The surface this binder covers on bacterial peptide deformylase has a hydrophobic pocket edged by loops, an aromatic patch beside it, and a pair of strands bearing acidic side chains. The binder is a 63-residue miniprotein with two helices and a short tail.

Target sequence: MAILPIYEVPHPILKQVAAPVARVDERVVRLLEDMAETMYAAPGIGLAAPQVGVSERILVTAVPVREGVSREEEADEELGSRSYLTELVNPVITEADGLCVFDEGCLSVPDMVVEVERASRIVIEALDRHGQLFSFEAHGFYAVVFQHEMDHLDGRTLVDRLSPLKRRMYLKKLKKRRRNGPGSDERPAVAGS

Starting binder: MDFEEYYRKEGEAALDEYIKMAKAYQRELQKLKKNGLQGSPEYKQAKAARRQLAERYRDYIKI

Here is the predicted structure of the unmutated complex.
Amino acid sequence: MAILPIYEVPHPILKQVAAPVARVDERVVRLLEDMAETMYAAPGIGLAAPQVGVSERILVTAVPVREGVSREEEADEELGSRSYLTELVNPVITEADGLCVFDEGCLSVPDMVVEVERASRIVIEALDRHGQLFSFEAHGFYAVVFQHEMDHLDGRTLVDRLSPLKRRMYLKKLKKRRRNGPGSDERPAVAGS
Amino acid sequence: MDFEEYYRKEGEAALDEYIKMAKAYQRELQKLKKNGLQGSPEYKQAKAARRQLAERYRDYIKI
Repeated sequence: MAILPIYEVPHPILKQVAAPVARVDERVVRLLEDMAETMYAAPGIGLAAPQVGVSERILVTAVPVREGVSREEEADEELGSRSYLTELVNPVITEADGLCVFDEGCLSVPDMVVEVERASRIVIEALDRHGQLFSFEAHGFYAVVFQHEMDHLDGRTLVDRLSPLKRRMYLKKLKKRRRNGPGSDERPAVAGS
Repeated sequence: MDFEEYYRKEGEAALDEYIKMAKAYQRELQKLKKNGLQGSPEYKQAKAARRQLAERYRDYIKI
């Protein structure tokens, strides 16, 4: 498994609409594994393939999602023996309702937290790593995470939620920090923050 | 337990704490909004507190 570079705004790949995956094969499974490793190393709780330079409809999340979990599996998760990794290929939101508001951060939009309104309940359908169709329901903050990653698949980021003035100021500030190099009051531009 | 499992457990605990507190602020803000108090000092304070919470946990809620 490899740590992949995370692309940051204003990189053009983050503006592309990602293509559907034709088949879940070994290449896709390898990418899912590399994305999960990259997300954990960052650290982050979600990562979409465009963020690692791949314009395909693939995402991973590290949030609690329970489907078919028995009471015994709940006990194992209480002890911390289970992963919260969810792998989605060709995800589609089939139901969305309600409203919630959270402040969101993004690995591809450094040093920014944005207030965003999203659906408070969603149902997602996707293919797993075996190419098998599955669906699940998410609520509240967990629904926010999946909706955030879905935005990346459509070429949208948190900067698109800003007013035009705030967006220009942020991008100008970010560009200036990268050009100034060592000794500036900037944060790293790559994964690890 | 390996390093990957350790970091996952630490992140899970931090995420759960963030979600609990963020939900509490969300409920308070919704209550104030329903009572017509969106312009009140209480609403502004709760909104600022939610923002400060998100900043505190920023390294864990990068999504």

At the outset, the binder's first helix lies against target Ile45, Phe102 and Phe141, its second faces target Asp103, Val113 and Glu115, and its tail reaches into the pocket. All structures and binding changes here come from computation, with nothing measured. Each mutant is compared with the baseline, the best design so far, and its replacements are kept only if it improves on it.

Would E12T/R50L/A54E be expected to raise or lower binding relative to the baseline?

Prediction: Lower it sharply, with no reliable bound structure. Binder Arg50 forms salt bridges with target Asp103 and Glu115, and binder Ala54 rests against that same aspartate. Removing the positive charge while adding a negative one probably sets acid against acid. Binder Glu12 has only a faint contact to lose.

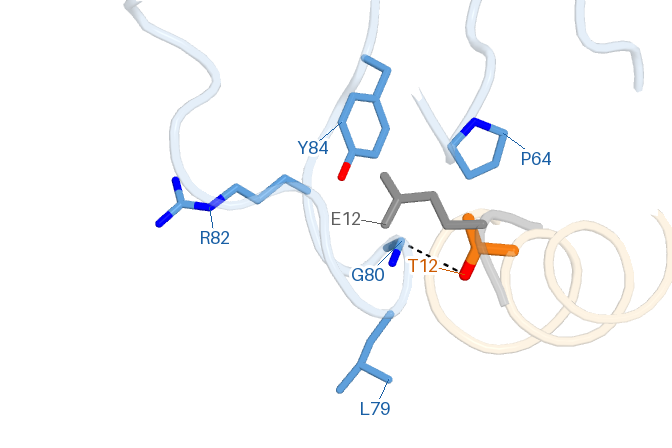
E12T near target Pro64, Arg82 and Tyr84, with the old side chain gray, the new one orange and target residues blue. Each close-up shows one of several predicted models, with close polar atoms joined by dashes; some don't hold up in repeat predictions, and the text doesn't count them.

True or false: R51Y/I63N weakens predicted binding.

Prediction: True, severely, and the mutant cannot be placed with confidence. Tyrosine cannot reproduce binder Arg51's salt bridge to target Asp103. Binder Ile63 sits among target Ile45, Val145 and His148, a largely nonpolar setting that likely suits asparagine poorly.

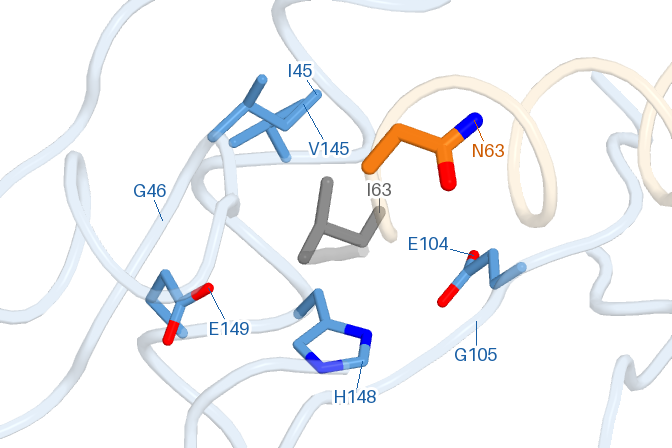
I63N laid onto the earlier pose, among target Ile45, Val145 and His148.

Should we expect tighter or looser binding after R51K/Y57F?

Prediction: Neither, really. Binder Lys51 only grazes target Asp103 and Val113, giving up arginine's salt bridge and hydrogen bond as the binder shifts. Neither ring at binder position 57 keeps a contact. Arg51's bonds therefore appear dispensable here.

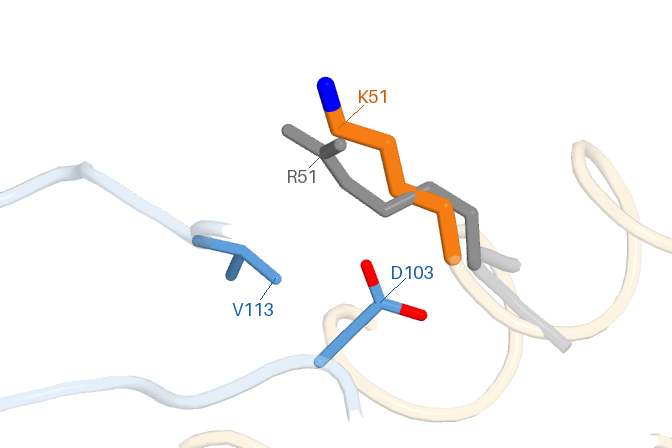
R51K beside target Asp103 and Val113.

Gain, loss or no change from L15Y/R50K?

Prediction: Loss, with no dependable placement. Lysine keeps the charge but may not match binder Arg50's ability to engage both target acids and the Val101 backbone at once. Tyrosine also adds bulk where binder Leu15 meets target Ile45, so either could be responsible.

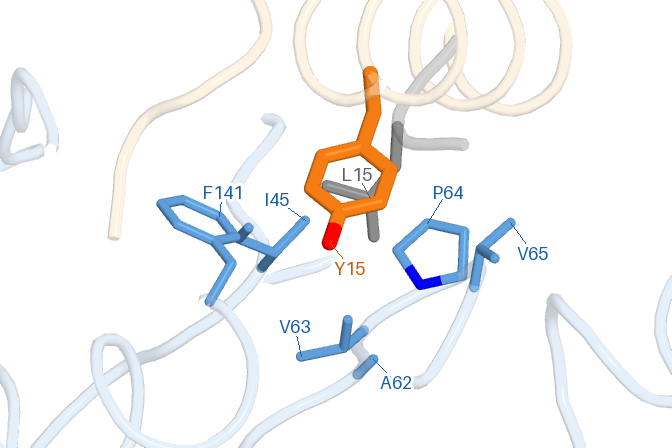
L15Y near target Ile45, Val63, Pro64 and Phe141.

Is R50P/I63V likely to raise or lower binding?

Prediction: Lower it, most likely. Binder Pro50 loses arginine's salt bridges and hydrogen bond, and proline tends to disrupt a helix. Although the binder shifts, its Val63 still contacts target Ile45, Val145 and His148, making proline the likelier cause.

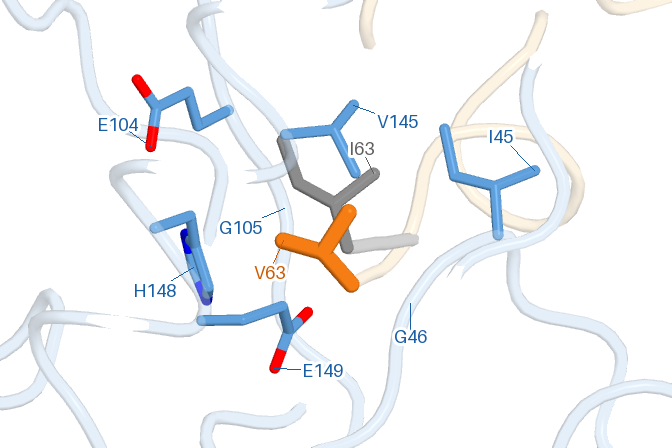
I63V among target Ile45, Gly46, Val145 and His148.

True or false: E5D/I63D should make a weaker binder.

Prediction: True, much weaker, and no convincing complex emerges. Binder Glu5 merely brushes target Ser81, so suspicion falls on binder Asp63. Burying its charge in isoleucine's pocket would probably be costly.

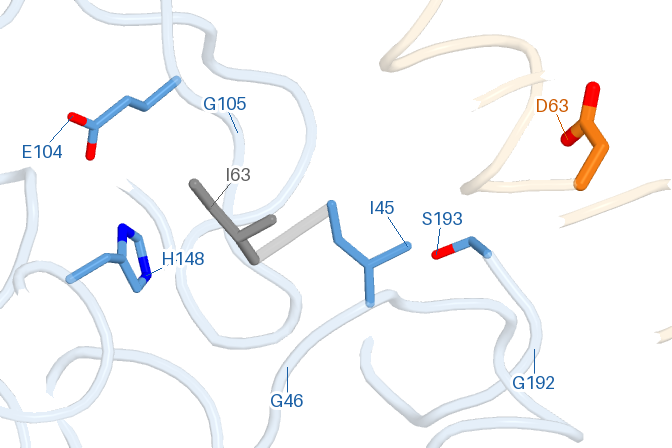
I63D laid onto the earlier pose, near target Ile45, Gly105 and His148.

Is modelled binding tighter or looser after Y18W/E55S/I61Y?

Prediction: Far looser, with the binder's position uncertain. Binder Tyr18 leans on target Phe141, while binder Glu55 and Ile61 make only glancing contacts. Larger rings at 18 and 61 may crowd the interface, and serine may destabilize the second helix.

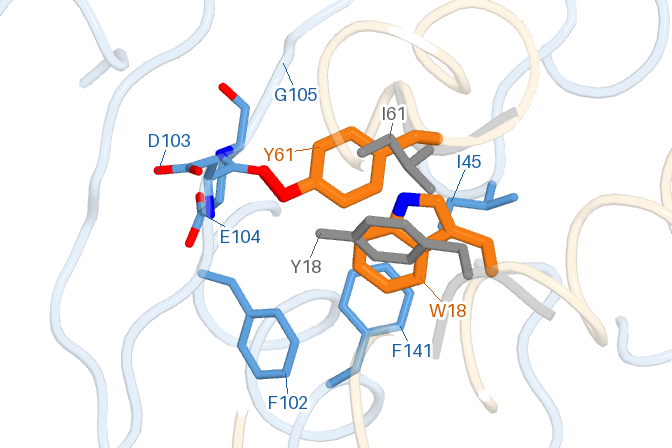
I61Y and Y18W near target Ile45, Phe102 and Phe141.

Does E4M/D16A bring gain, loss or no change?

Prediction: No real change. Binder position 4 has no lasting contact either way, and binder Ala16 gives up only a faint touch on target Pro64. Both first-helix acids seem to contribute little.

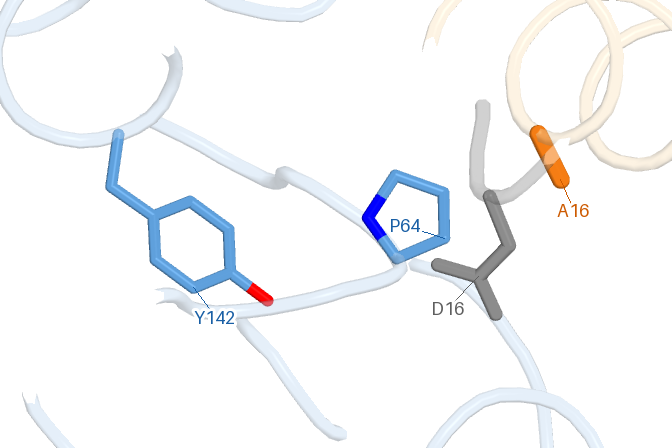
D16A near target Pro64 and Tyr142.

Would you expect E12Q/L15Y to raise or lower binding?

Prediction: Lower it. Binder Gln12 reaches target Pro64, and binder Tyr15 trades target Ile45 for Val63, Pro64 and Phe141. Meanwhile the binder shifts, and its Ala54 leaves target Asp103. Both mutants carrying Tyr15 fare worse, suggesting that the ring disturbs the fit, though neither isolates it.

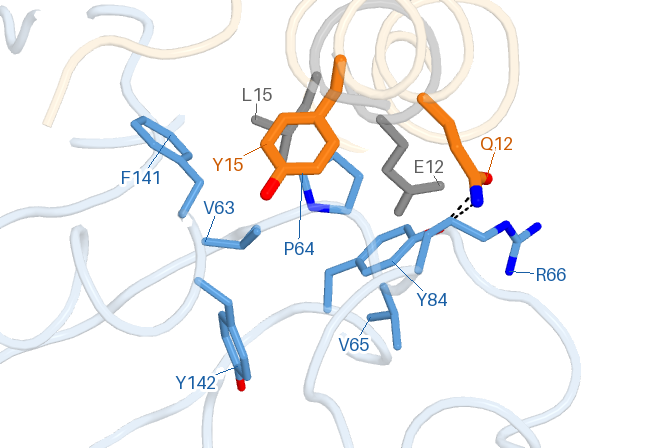
E12Q and L15Y near target Val63, Pro64 and Phe141.

True or false: K47R/E55I weakens computed binding.

Prediction: False, it strengthens it, and this mutant becomes the baseline. Binder Arg47 keeps lysine's salt bridge to target Glu115, while binder Ile55, like the glutamate before it, skims target Val113. These similar contacts explain little, but removing an acid near an acidic surface may help.

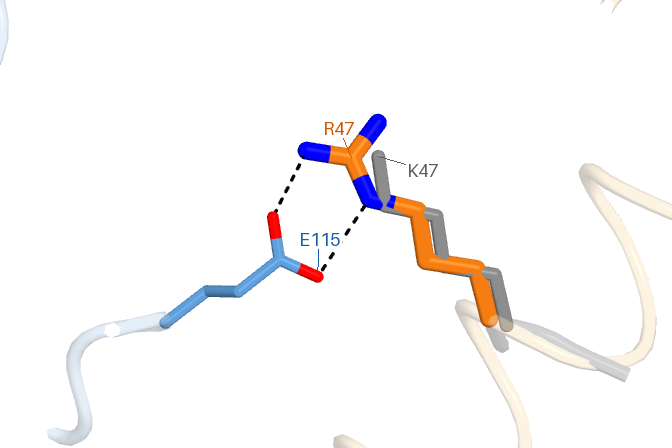
K47R beside target Glu115.

Do you expect tighter or looser binding after Q26N/K62Q?

Prediction: Much tighter, and both replacements join the baseline. On the first helix, binder Asn26 keeps a hydrogen bond to the target's Val101 backbone but loses contact with its Cys100. In the tail, binder Gln62 preserves the backbone bond to target Ile45 and the contact with target Leu107. Elsewhere, binder Arg51's salt bridge disappears. The contacts do not account for so large a gain.

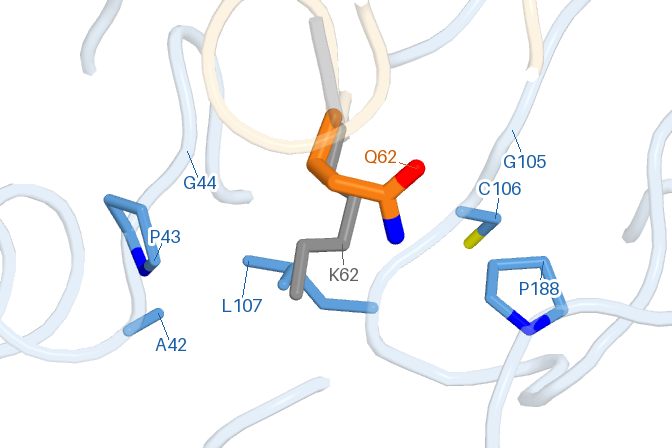
K62Q near target Gly44, Cys106 and Leu107.

Gain, loss or no change from E12Q/N26L/Q62L?

Prediction: A large loss. Binder Leu26 exchanges the hydrogen bond for nonpolar contact with target Val101 and Phe102. Binder Leu62 adds contact with target Gly105 and Cys106, and binder position 12 stays against target Tyr84. Perhaps the exposed target backbone near these leucines prefers polar neighbors to extra packing.

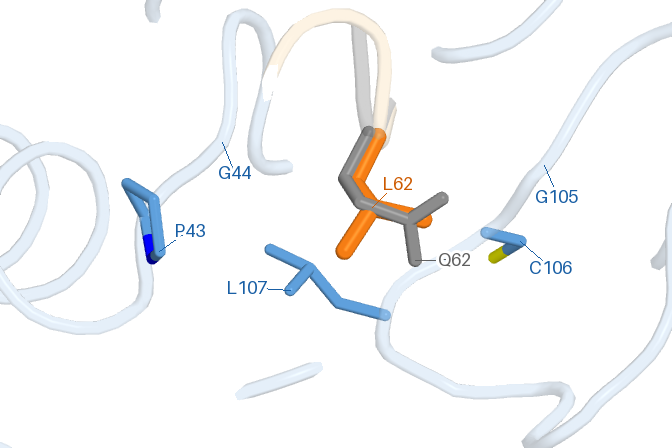
Q62L beside target Gly105, Cys106 and Leu107.

Should Y7L/Y18F/I63L raise or lower predicted binding?

Prediction: Raise it, and all three enter the baseline. Binder Leu63 stays in the pocket, keeps its backbone bonds to target Gly105 and Leu107, and adds one to target Gln51. Binder Phe18 holds target Phe102 and Phe141 without a hydroxyl, while binder position 7 makes no stable contact. A better-seated tail and a less polar ring could both contribute.

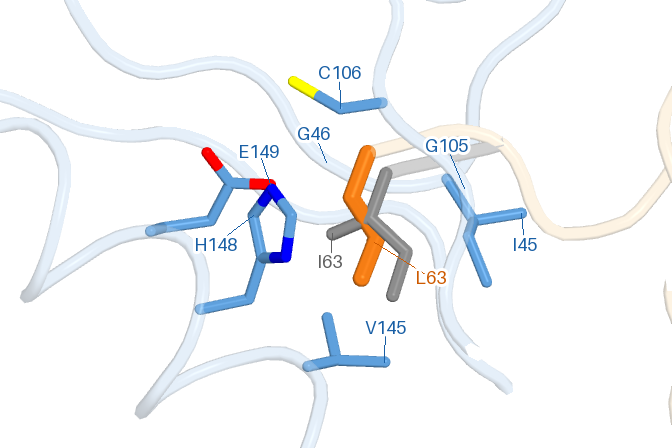
I63L among target Ile45, Val145 and His148.

True or false: E4R/R50E is expected to weaken binding.

Prediction: True, greatly. Binder Glu50 touches target Phe102 but loses the salt bridges to target Asp103 and Glu115. The binder shifts, and its Arg51 and Ile55 leave target Val113. With binder Arg4 making no regular contact, repulsion at position 50 is the likely explanation.

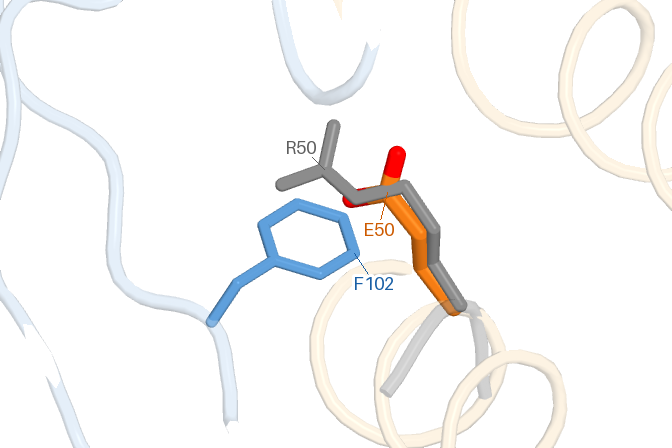
R50E beside target Phe102, with the old binder laid onto the new pose.

Is predicted binding tighter or looser after E4A/A22V?

Prediction: Neither, really. Binder Val22 rests on target Phe102 as alanine does, suggesting room for a slightly larger group, and binder position 4 stays uninvolved. Elsewhere, binder Arg58 gains a salt bridge to target Asp111 while binder Ile55 loses target Val113.

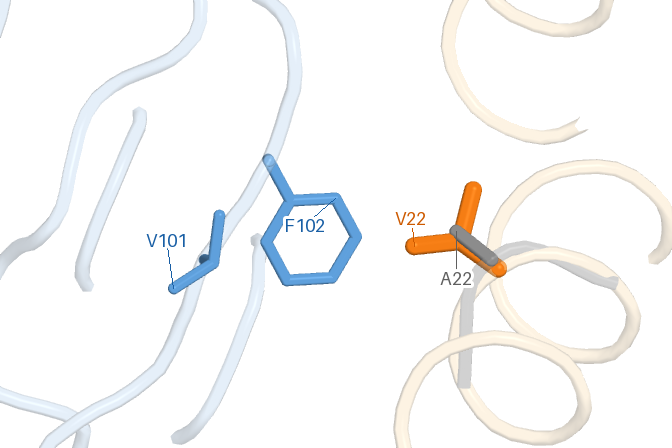
A22V beside target Val101 and Phe102.

Is F3A/E4A a gain, a loss or no change?

Prediction: Essentially no change. Neither binder position holds the target before or after, so trimming these side chains seems to cost the interface nothing.

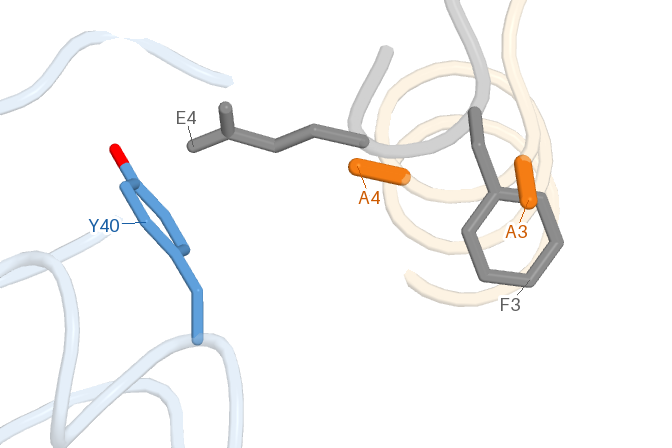
F3A and E4A with target Tyr40.

Would A54E/Y60W be expected to raise or lower binding?

Prediction: Lower it steeply, leaving no trustworthy bound structure. Glutamate again replaces the small binder residue facing target Asp103, inviting crowding and repulsion. Binder Tyr60 only brushes target Ile45, though the bulkier tryptophan may share the blame.

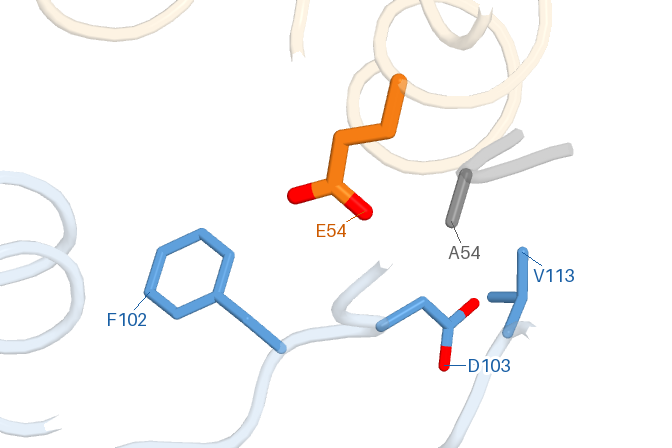
A54E near target Phe102, Asp103 and Val113.

True or false: E4A/E12D weakens modelled binding.

Prediction: False; it hardly moves. Binder Asp12 gains a hydrogen bond to target Ser83, while binder position 4 remains unengaged. A bond at the rim may do little more than replace one with water.

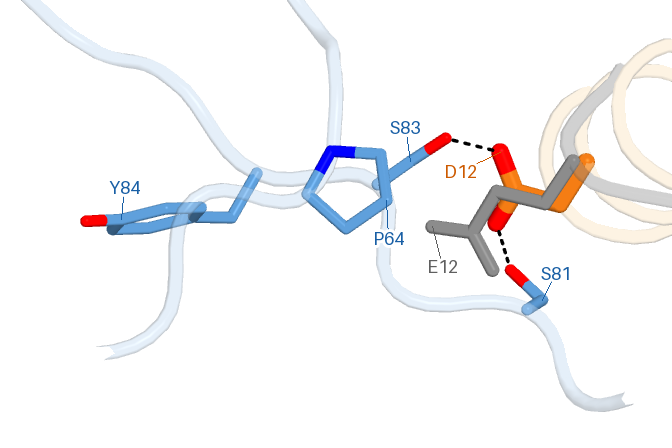
E12D near target Ser81, Ser83 and Tyr84.

The best design overall carries Y7L/Y18F/Q26N/K47R/E55I/K62Q/I63L. It is predicted to bind far better than the start, with a confidently modelled interface.

Final binder: MDFEEYLRKEGEAALDEFIKMAKAYNRELQKLKKNGLQGSPEYKQARAARRQLAIRYRDYIQL

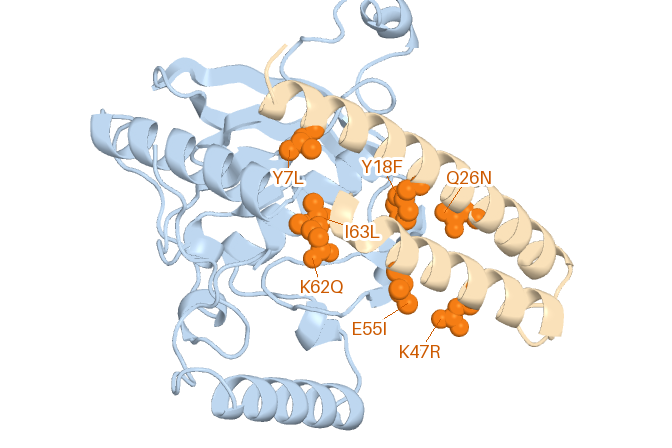
The final complex, with the target pale blue, the binder pale orange and side chains that differ from the start as orange spheres.

What, then, does this target want? Since replacements always come in groups, individual preferences are inferences. In the binder's tail, the predictions favor leucine or isoleucine at 63 for the pocket, glutamine at 62, and a backbone that bonds to target Ile45, Gly105 and Leu107. On the binder's first helix, they favor nonpolar Leu15, Phe18, Ile19 and a small residue at 22 over target Phe102 and Phe141, with binder Asn26 bonding to the target's Val101 backbone. On the second, they favor arginines at 47 and 50 facing the target's acids, alanine at 54, and isoleucine at 55 beside target Val113.

They disfavor losing binder Arg50, placing an acid at 50 or 54, putting a polar side chain at 63, pairing leucines at 26 and 62, and adding aromatic bulk at 15, 18 or 61.